Substitutions in a minibinder against a Synechococcales LprI-like protein

The target was the lysozyme inhibitor LprI-like N-terminal domain-containing protein from Synechococcales.

Target sequence: MRASVSLPLVLAASLWSLQPLPTRASEVCSSTKSTVEETGCVIAALKAMDQRLEQALEAVALEARAVPSEVFQTLWRDNLTGFYKTSADPVDQAAAFRNERRKVCAYAKSVAFQGTGYGIFTTRCELALTQTLLDQLKP

Starting binder sequence: MEEELKEMSKDAREFLKEALEELKEFIEEYEEKGEDIELSVFIFRNDNGVLVHIEVDKYGVVVNVFDEPDDSIHTLFMKQDEVKEVIKLLEQ

Backbone model:
């Protein structure tokens, strides 16, 4: 209970404890009984979020295909595949994101490899990154 | 689960199957004794650069497959009673 806890940081923590918030990615699975159970719970949450991500990326592709401009259709695909070196297929795009997300989060939380349950930290990192991307994909 | 297994290389699937067979025997031993598994950790490595890390307790099983040649990492969760079904999926 430091002064920083009673200042802005305490207000942030107090807001978390005082708010009837919907479960955030970082707070999901907080009432489990073991690290194995918590890991399984966060993996299931990530799987559900990945389905939402794929649907959101499919919506981007549908919006792009709906543009009635032949020049745009060509530019859209060529920029993605040619200049950005990524896929124009939303399923492939989602899969690529999941793979790179996993690698980056493993590195970011690698100190957790010292103990059991490290998958909690890496998977929660993936949940947070994926939620951030989903927020960018909202219309 | 089945989709995640299809993404693994053949070598990783074969080695994961071997690791899960060992886990199955461990689980069956505790079932026979009527005892709950306390958190237990298994690490298996083959000569081809695949490592399987397993954490198991009465609530479930967490599996991490690190496949160096394929440059991939796979994380799976299953219940203890689902291990047999996952082994069967790996046989296809």
């Amino acid at each position: 209970m430091r002064a920083s806890v009673s200042l802005p940081l305490v207000l942030a923590a107090s807001l978390w404890s005082l708010q009837p918030l919907p479960t955030r990615a970082s707070e999901v699975c907080s009432s489990t009984k073991s690290t194995v159970e918590e890991t399984g719970c966060v993996i299931a949450a990530l799987k559900a979020m990945d389905q939402r991500l794929e649907q959101a990326l499919e919506a981007v592709a549908l919006e792009a295909r709906a543009v009635p401009s032949e020049v745009f259709q060509t530019l859209w695909r060529d920029n993605l595949t040619g200049f950005y070196k990524t896929s124009a297929d939303p399923v492939d795009q989602a899969a690529a994101f999941r793979n790179e997300r996993r690698k980056v989060c493993a590195y970011a939380k690698s100190v957790a490899f010292q103990g059991t349950g490290y998958g909690i930290f890496t998977t929660r990192c993936e949940l947070a990154l994926t939620q951030t991307l989903l927020d960018q994909l909202k219309p | 689960m089945e989709e995640e297994l299809k993404e693994m290389s053949k070598d990783a699937r074969e080695f994961l199957k071997e690791a899960l067979e060992e886990l199955k025997e461990f689980i069956e031993e505790y079932e026979e004794k009527g005892e709950d598994i306390e958190l237990s950790v298994f690490i298996f490595r083959n000569d081809n650069g695949v490592l399987v890390h397993i954490e198991v307790d009465k609530y479930g099983v967490v599996v991490n497959v690190f496949d160096e040649p394929d440059d991939s990492i796979h994380t799976l969760f299953m219940k203890q009673d689902e291990v047999k079904e996952v082994i069967k999926l790996l046989e296809q």

All structures and outcomes described here were computed, and none was tested by experiment.

The first design carried E55K/V56P/F77Y. Binder E55 had rested on target T116 and hydrogen-bonded to the G117 backbone, while V56 had grazed target V36 and F77 had covered target V36 and G40. It scored below the starting binder, which remained the working design. No reliable pose emerged; the charge reversal or a proline within a strand may have been responsible.

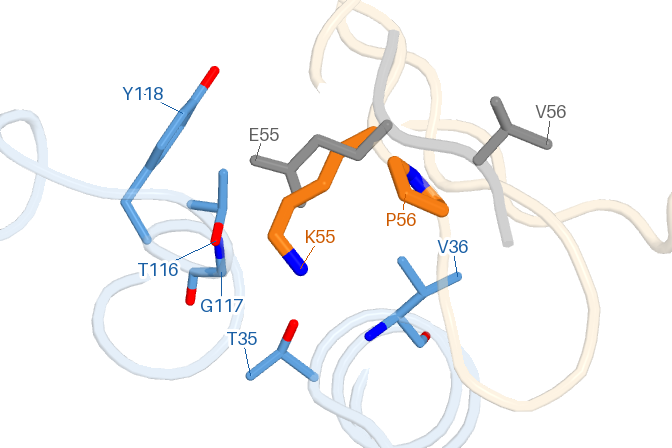
E55K/V56P overlaid on the earlier pose, with old side chains gray, new ones orange and target residues, including V36, T116 and G117, blue. Each close-up shows one of several predicted models, with close polar atoms joined by dashes; the text follows the consensus of the predictions, so the two can differ.

In E22V/E55D/N64Y/T75Y, binder E22 had lacked a steady contact, E55 had met target T116 and G117, N64 had hydrogen-bonded to target Y118, and T75 had touched target I43. Predicted binding was much stronger, and this became the working design. Y64 lay against target Y118 and G119, bonding to the latter's backbone, and Y75 spanned target I43 and R102 and bonded to T122. D55 made only glancing contacts and V22 no steady ones, so the gain probably came from the tyrosines, which combine a broad ring with a hydrogen-bonding tip.

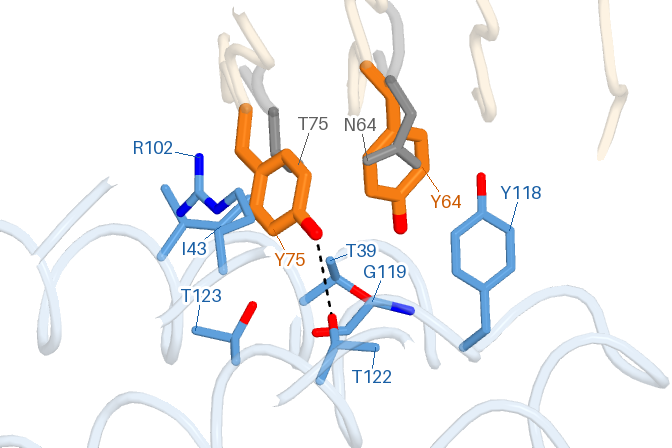
N64Y/T75Y with target I43, R102, Y118, G119 and T122.

R45E/D55E/H74E/Y75K replaced the binder tyrosine at target I43, R102 and T122, along with residues that had little or no contact. The design ranked lower. E55 regained target T116 and G117, and K75 touched target I43, bonded to T123 and formed a salt bridge with E126. These gains apparently did not offset losing the ring and the hydrogen bonds of binder H53 and I73.

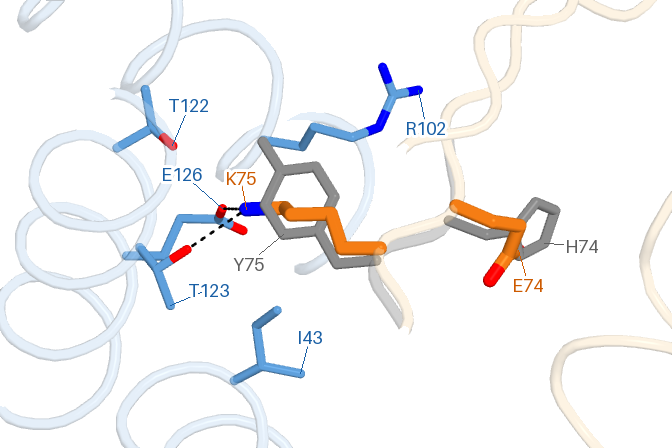
H74E/Y75K with target I43, R102, T123 and E126.

Before D55R/F77Y, binder D55 had grazed target V36 and T116, and F77 had lain on target G40. Predicted affinity was far lower. R55 bonded to target T35 and the T116 backbone, and Y77 stayed on target G40. Binder Y75 gained contacts, but Y64 left target Y118 and I73 lost its backbone bond to target R102, suggesting an unfavorable shift of the whole sheet.

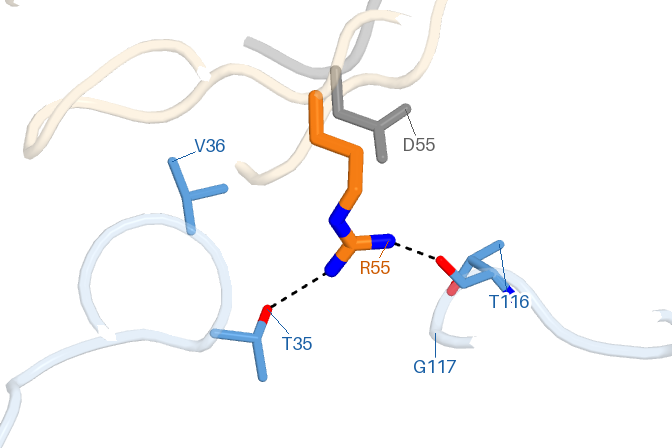
D55R with target T35, V36, T116 and G117.

L39R/F66Y/I73A altered binder residues that had, respectively, leaned on target T116, brushed target Y118, and held target R102 through packing and a backbone bond. It scored far below the working design and could not be placed with confidence. Lost nonpolar contact at binder positions 39 and 73 was one possible cause.

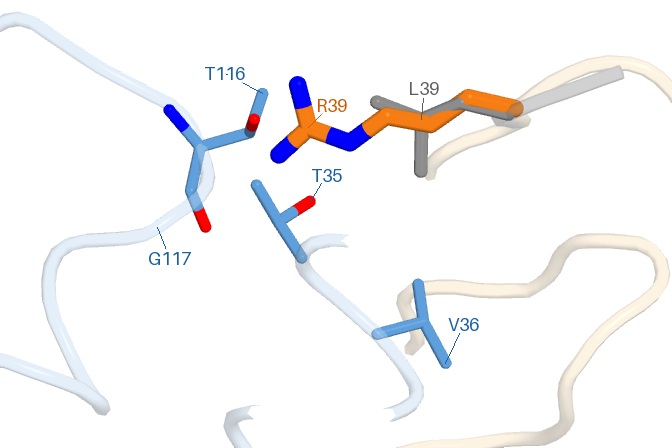
L39R overlaid on the earlier pose, near target V36 and T116.

The next design was D57F/Y64E/Y75W. Binder D57 had hydrogen-bonded to target S34 and touched V36, while the tyrosines had occupied the patches around target G119 and I43. It ranked far lower, with no dependable pose. Each substitution was a plausible cause: phenylalanine lacks a hydrogen-bonding group, glutamate lacks a ring, and tryptophan is bulkier than tyrosine.

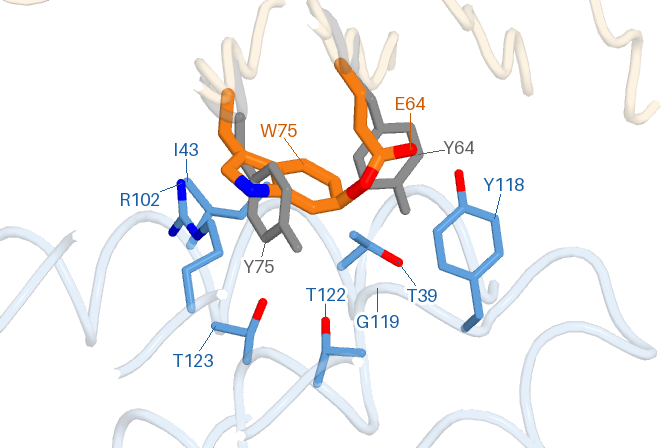
Y64E/Y75W overlaid on the earlier pose, near target I43, Y118 and T122.

Y75I/F77Y changed the binder rings that had sat on target I43, R102 and T122 and on target G40. Predicted binding was much weaker. Y77 kept its place, but I75 reached only target I43. The shorter side chain probably explained part of the loss, although the added hydroxyl at binder position 77 could also have contributed.

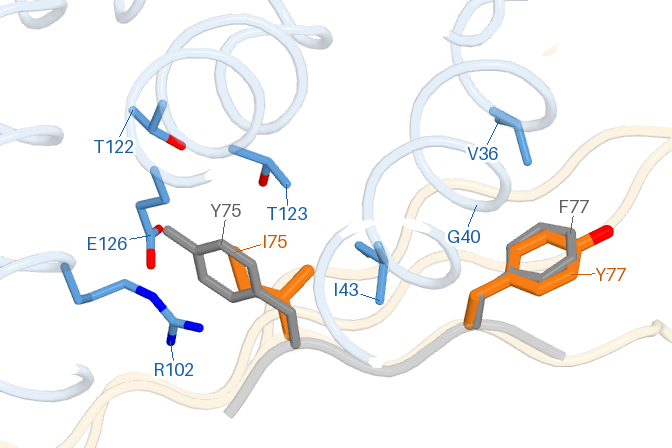
Y75I/F77Y with target G40, I43, R102 and T122.

In V56E/D57S/V61R/Y75F, the binder valines had only skimmed target V36, whereas D57 and Y75 had bonded to target S34 and T122. The design scored far below the working design, and its placement was uncertain. Charges replacing the valines may have disturbed the sheet, so the cost of removing the tyrosine hydroxyl could not be separated.

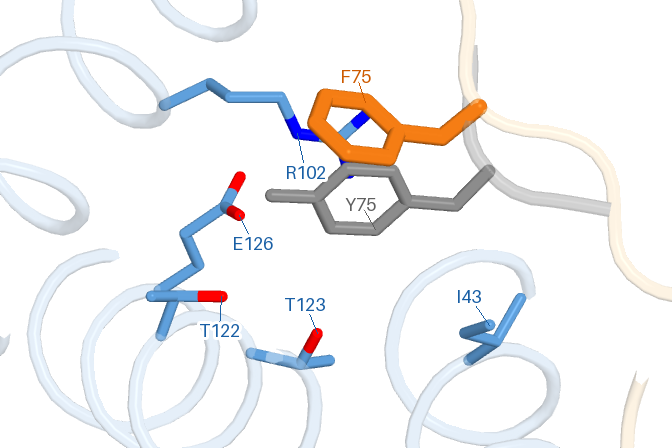
Y75F overlaid on the earlier pose, near target I43, R102 and T122.

D55E/D71S/Y75R involved the lightly engaged binder D55, the D71 salt bridge to target K103, and the ring across target I43 and R102. Predicted affinity was much lower. S71 only brushed the target, and R75 paired with target E126 but lay near the like-charged target R101. Binder Y64 also lost its bond to target G119. Repulsion and loosened neighboring contacts probably outweighed the new ion pair.

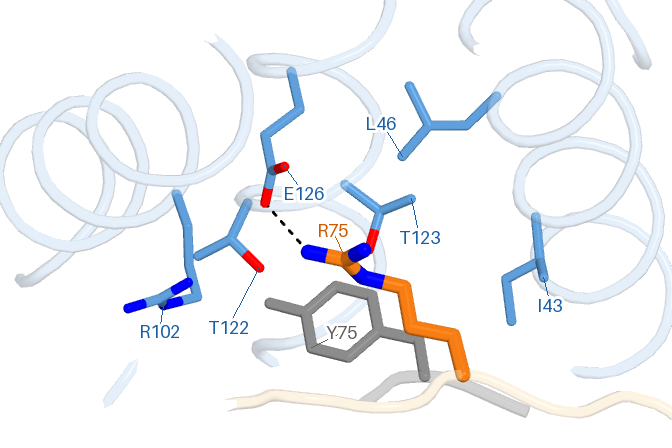
Y75R with target I43, R102, T122 and E126.

For R45E/D55E/H74F, binder R45 had lacked a steady partner, D55 had grazed target V36 and T116, and H74 had grazed target R102. The design ranked higher and became the working design. E55 again lay on target T116 and bonded to the G117 backbone, while E45 and F74 made no lasting contact and I73 lost its bond to target R102. Glutamate's longer reach was a likely, though not isolated, reason. Since R45E/D55E/H74E/Y75K had shared two of these substitutions, its loss pointed to binder position 74 or 75.

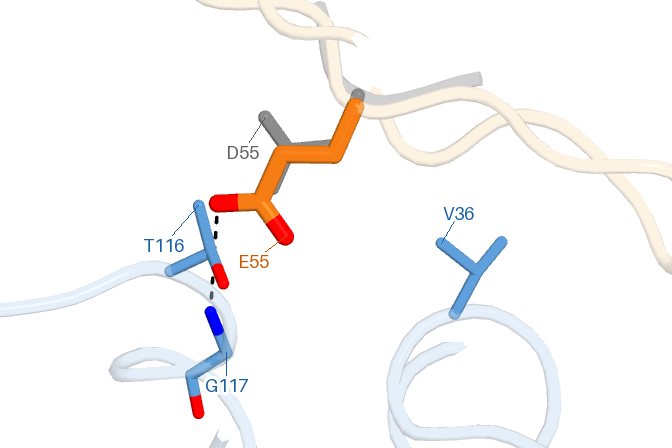
D55E with target V36, T116 and G117.

L39K/L76A replaced binder leucines that had rested on target T116 and brushed target I43. This design ranked far lower. K39 moved to target T35 and V36, A76 remained marginal, and E55 lost target T116 and G117. Binder L39 may therefore have helped to seat its glutamate neighbor on that target loop.

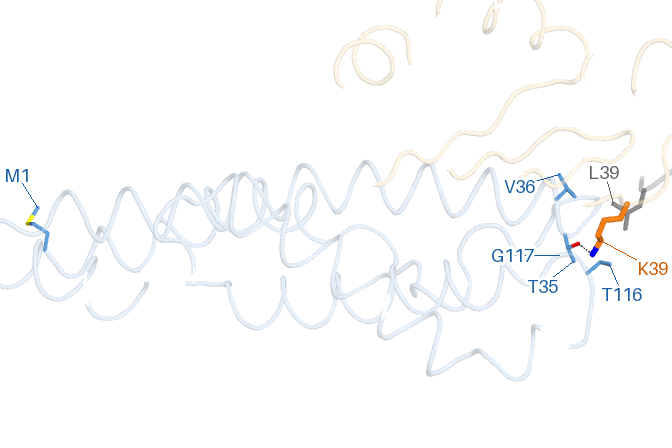
L39K with target T35, V36, T116 and G117.

E55Q/D57Y/V61A/L76T exchanged the binder acids bonded to target G117 and S34, together with residues at the edge of target V36 and I43. Predicted binding was far weaker. Without a trustworthy pose the contacts offered no explanation, although tyrosine seemed unlikely to reproduce the short-range bond of aspartate.

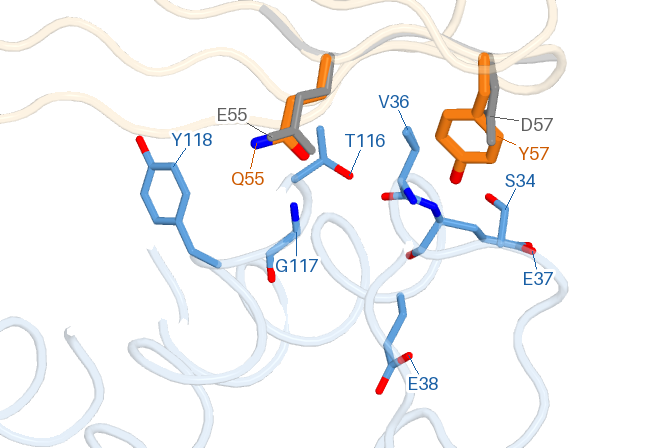
E55Q/D57Y overlaid on the earlier pose, near target S34, V36 and G117.

In D57P/V62S/D71S/F77Y, binder D57, V62 and F77 had surrounded target V36, with V62 also on target T39, and D71 had only a faint contact with target K103. The design scored far below the working design and had no well-defined pose. Proline may have distorted the strand, and serine may have weakened the nonpolar patch.

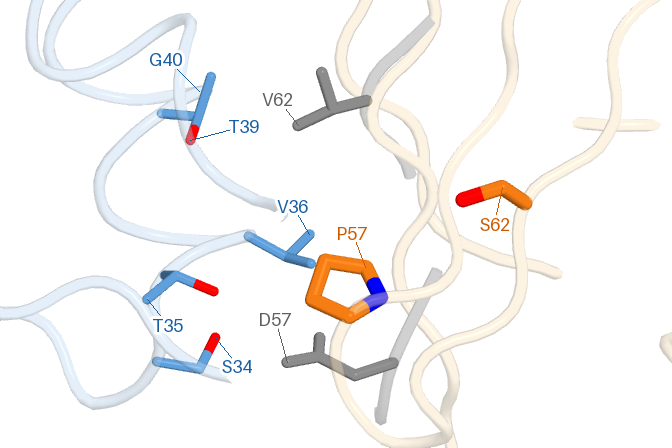
D57P/V62S overlaid on the earlier pose, near target S34, V36 and T39.

F26L/L39F/H53Y/Y59N followed. Binder F26 had no steady partner, L39 had touched target T116, H53 had packed against and bonded to target Y118, and Y59 had covered target K33, S34 and E37. Predicted affinity was far lower. F39 reached target V36 as well as T116, but Y53 met target Y118 without a hydrogen bond, and N59 only bonded to target S34. The missing histidine bond and loop ring were plausible causes, as was altered packing within the binder.

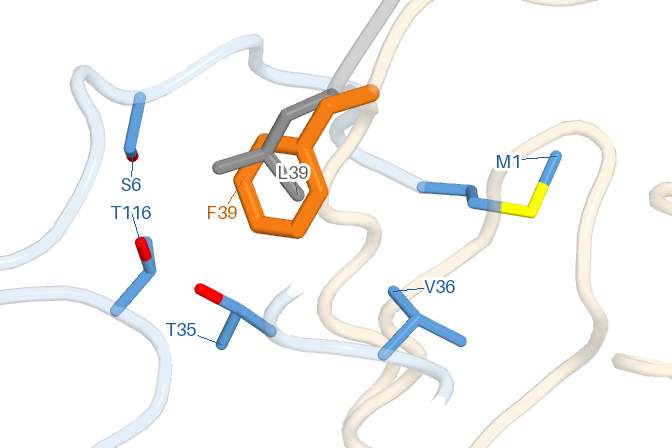
L39F with target T35, V36 and T116.

Before E4N/V56M/Y75V, binder E4 had formed a salt bridge with target K47, V56 had skimmed target V36, and Y75 had engaged target I43, R102 and T122. The design ranked much lower. N4 made no steady contact, M56 stayed marginal, and V75 retained only target I43. As with isoleucine, a short branched side chain seemed unable to span this patch, although the lost salt bridge may also have mattered.

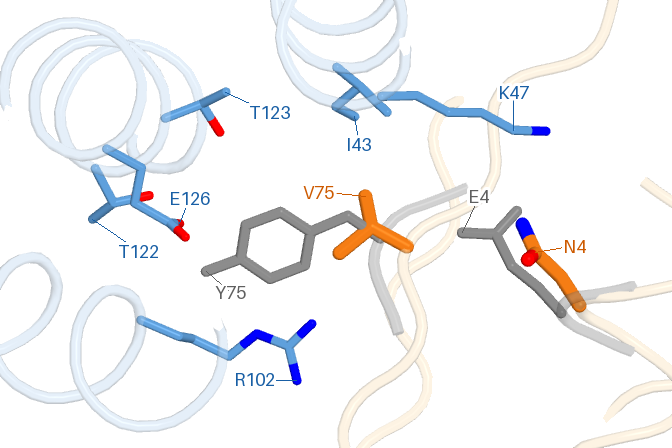
E4N/Y75V with target I43, K47, R102 and T122.

M8I/Y64S/Y75K changed binder M8, which had no steady contact, and the tyrosines on target Y118 and G119 and on target I43 and R102. Predicted binding was much weaker. Neither I8 nor S64 engaged the target, while K75 touched target I43, made a backbone bond with K47 and paired with E126. New polar contacts again appeared to be a poor exchange for the rings.

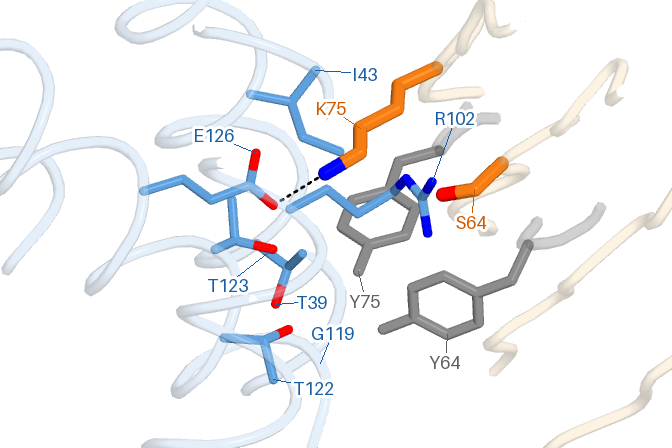
Y64S/Y75K with target I43, R102, G119 and E126.

In L39F/E55Y/D57E, binder L39 and E55 had shared target T116, and D57 had met target S34 and V36. The design scored far below the working design, and no convincing pose was found. All three side chains grew, which may have crowded these target loops.

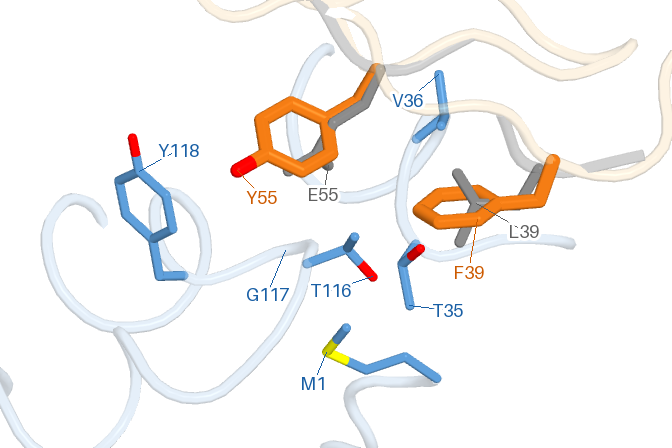
L39F/E55Y overlaid on the earlier pose, near target V36, T116 and G117.

H53N/I73V altered the binder histidine that had packed against and bonded to target Y118, and the isoleucine on target R102. It scored above the working design and replaced it. N53 kept the hydrogen bond, V73 kept its packing, and binder F66 now lay against target Y118. The smaller asparagine may have made room for that ring contact, but neither substitution was tested alone.

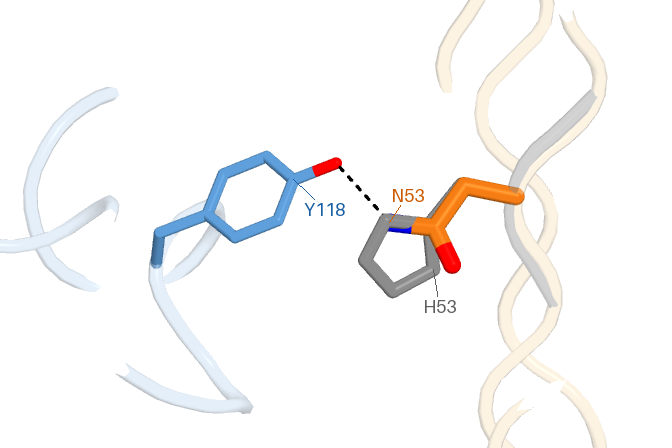
H53N beside target Y118, with the earlier binder overlaid on the new pose.

This design was the best overall and ranked far higher than the starting binder, from which it differed by E22V/R45E/H53N/N64Y/I73V/H74F/T75Y.

Final binder sequence: MEEELKEMSKDAREFLKEALEVLKEFIEEYEEKGEDIELSVFIFENDNGVLVNIEVDKYGVVVYVFDEPDDSVFYLFMKQDEVKEVIKLLEQ

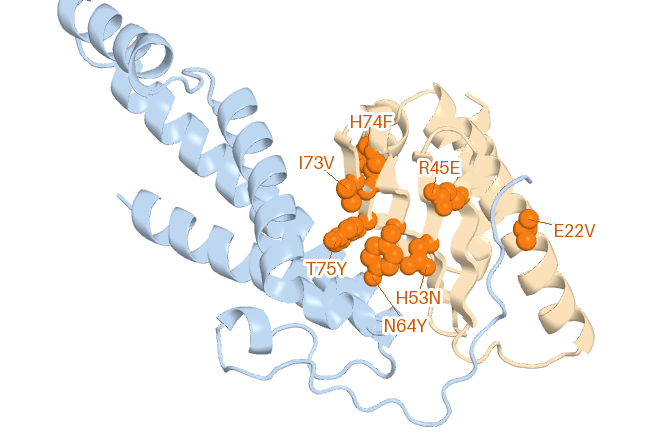
The final complex, with the target pale blue, the binder pale orange and side chains that differ from the start as orange spheres.

The predictions favored a binder sheet with tyrosines at 64, against target Y118 and G119, and at 75, across target I43, R102 and T122. Around them they favored modestly sized hydrogen-bonding side chains: N53 for target Y118, E55 for the target G117 backbone and D57 for target S34. Packing came from binder L39 on target T116, Y59 on target K33, S34 and E37, V62 and F77 around target V36, F66 on target Y118 and V73 on target R102, while D71 supplied an acid for target K103.

The predictions disfavored designs that replaced either central tyrosine, even when a salt bridge to target E126 resulted. They also disfavored those that changed binder L39 or D57, placed a positive charge at 55, carried F77Y or put proline in a strand. Because these substitutions always came with others, they marked patterns to avoid, with the cost of each left unresolved.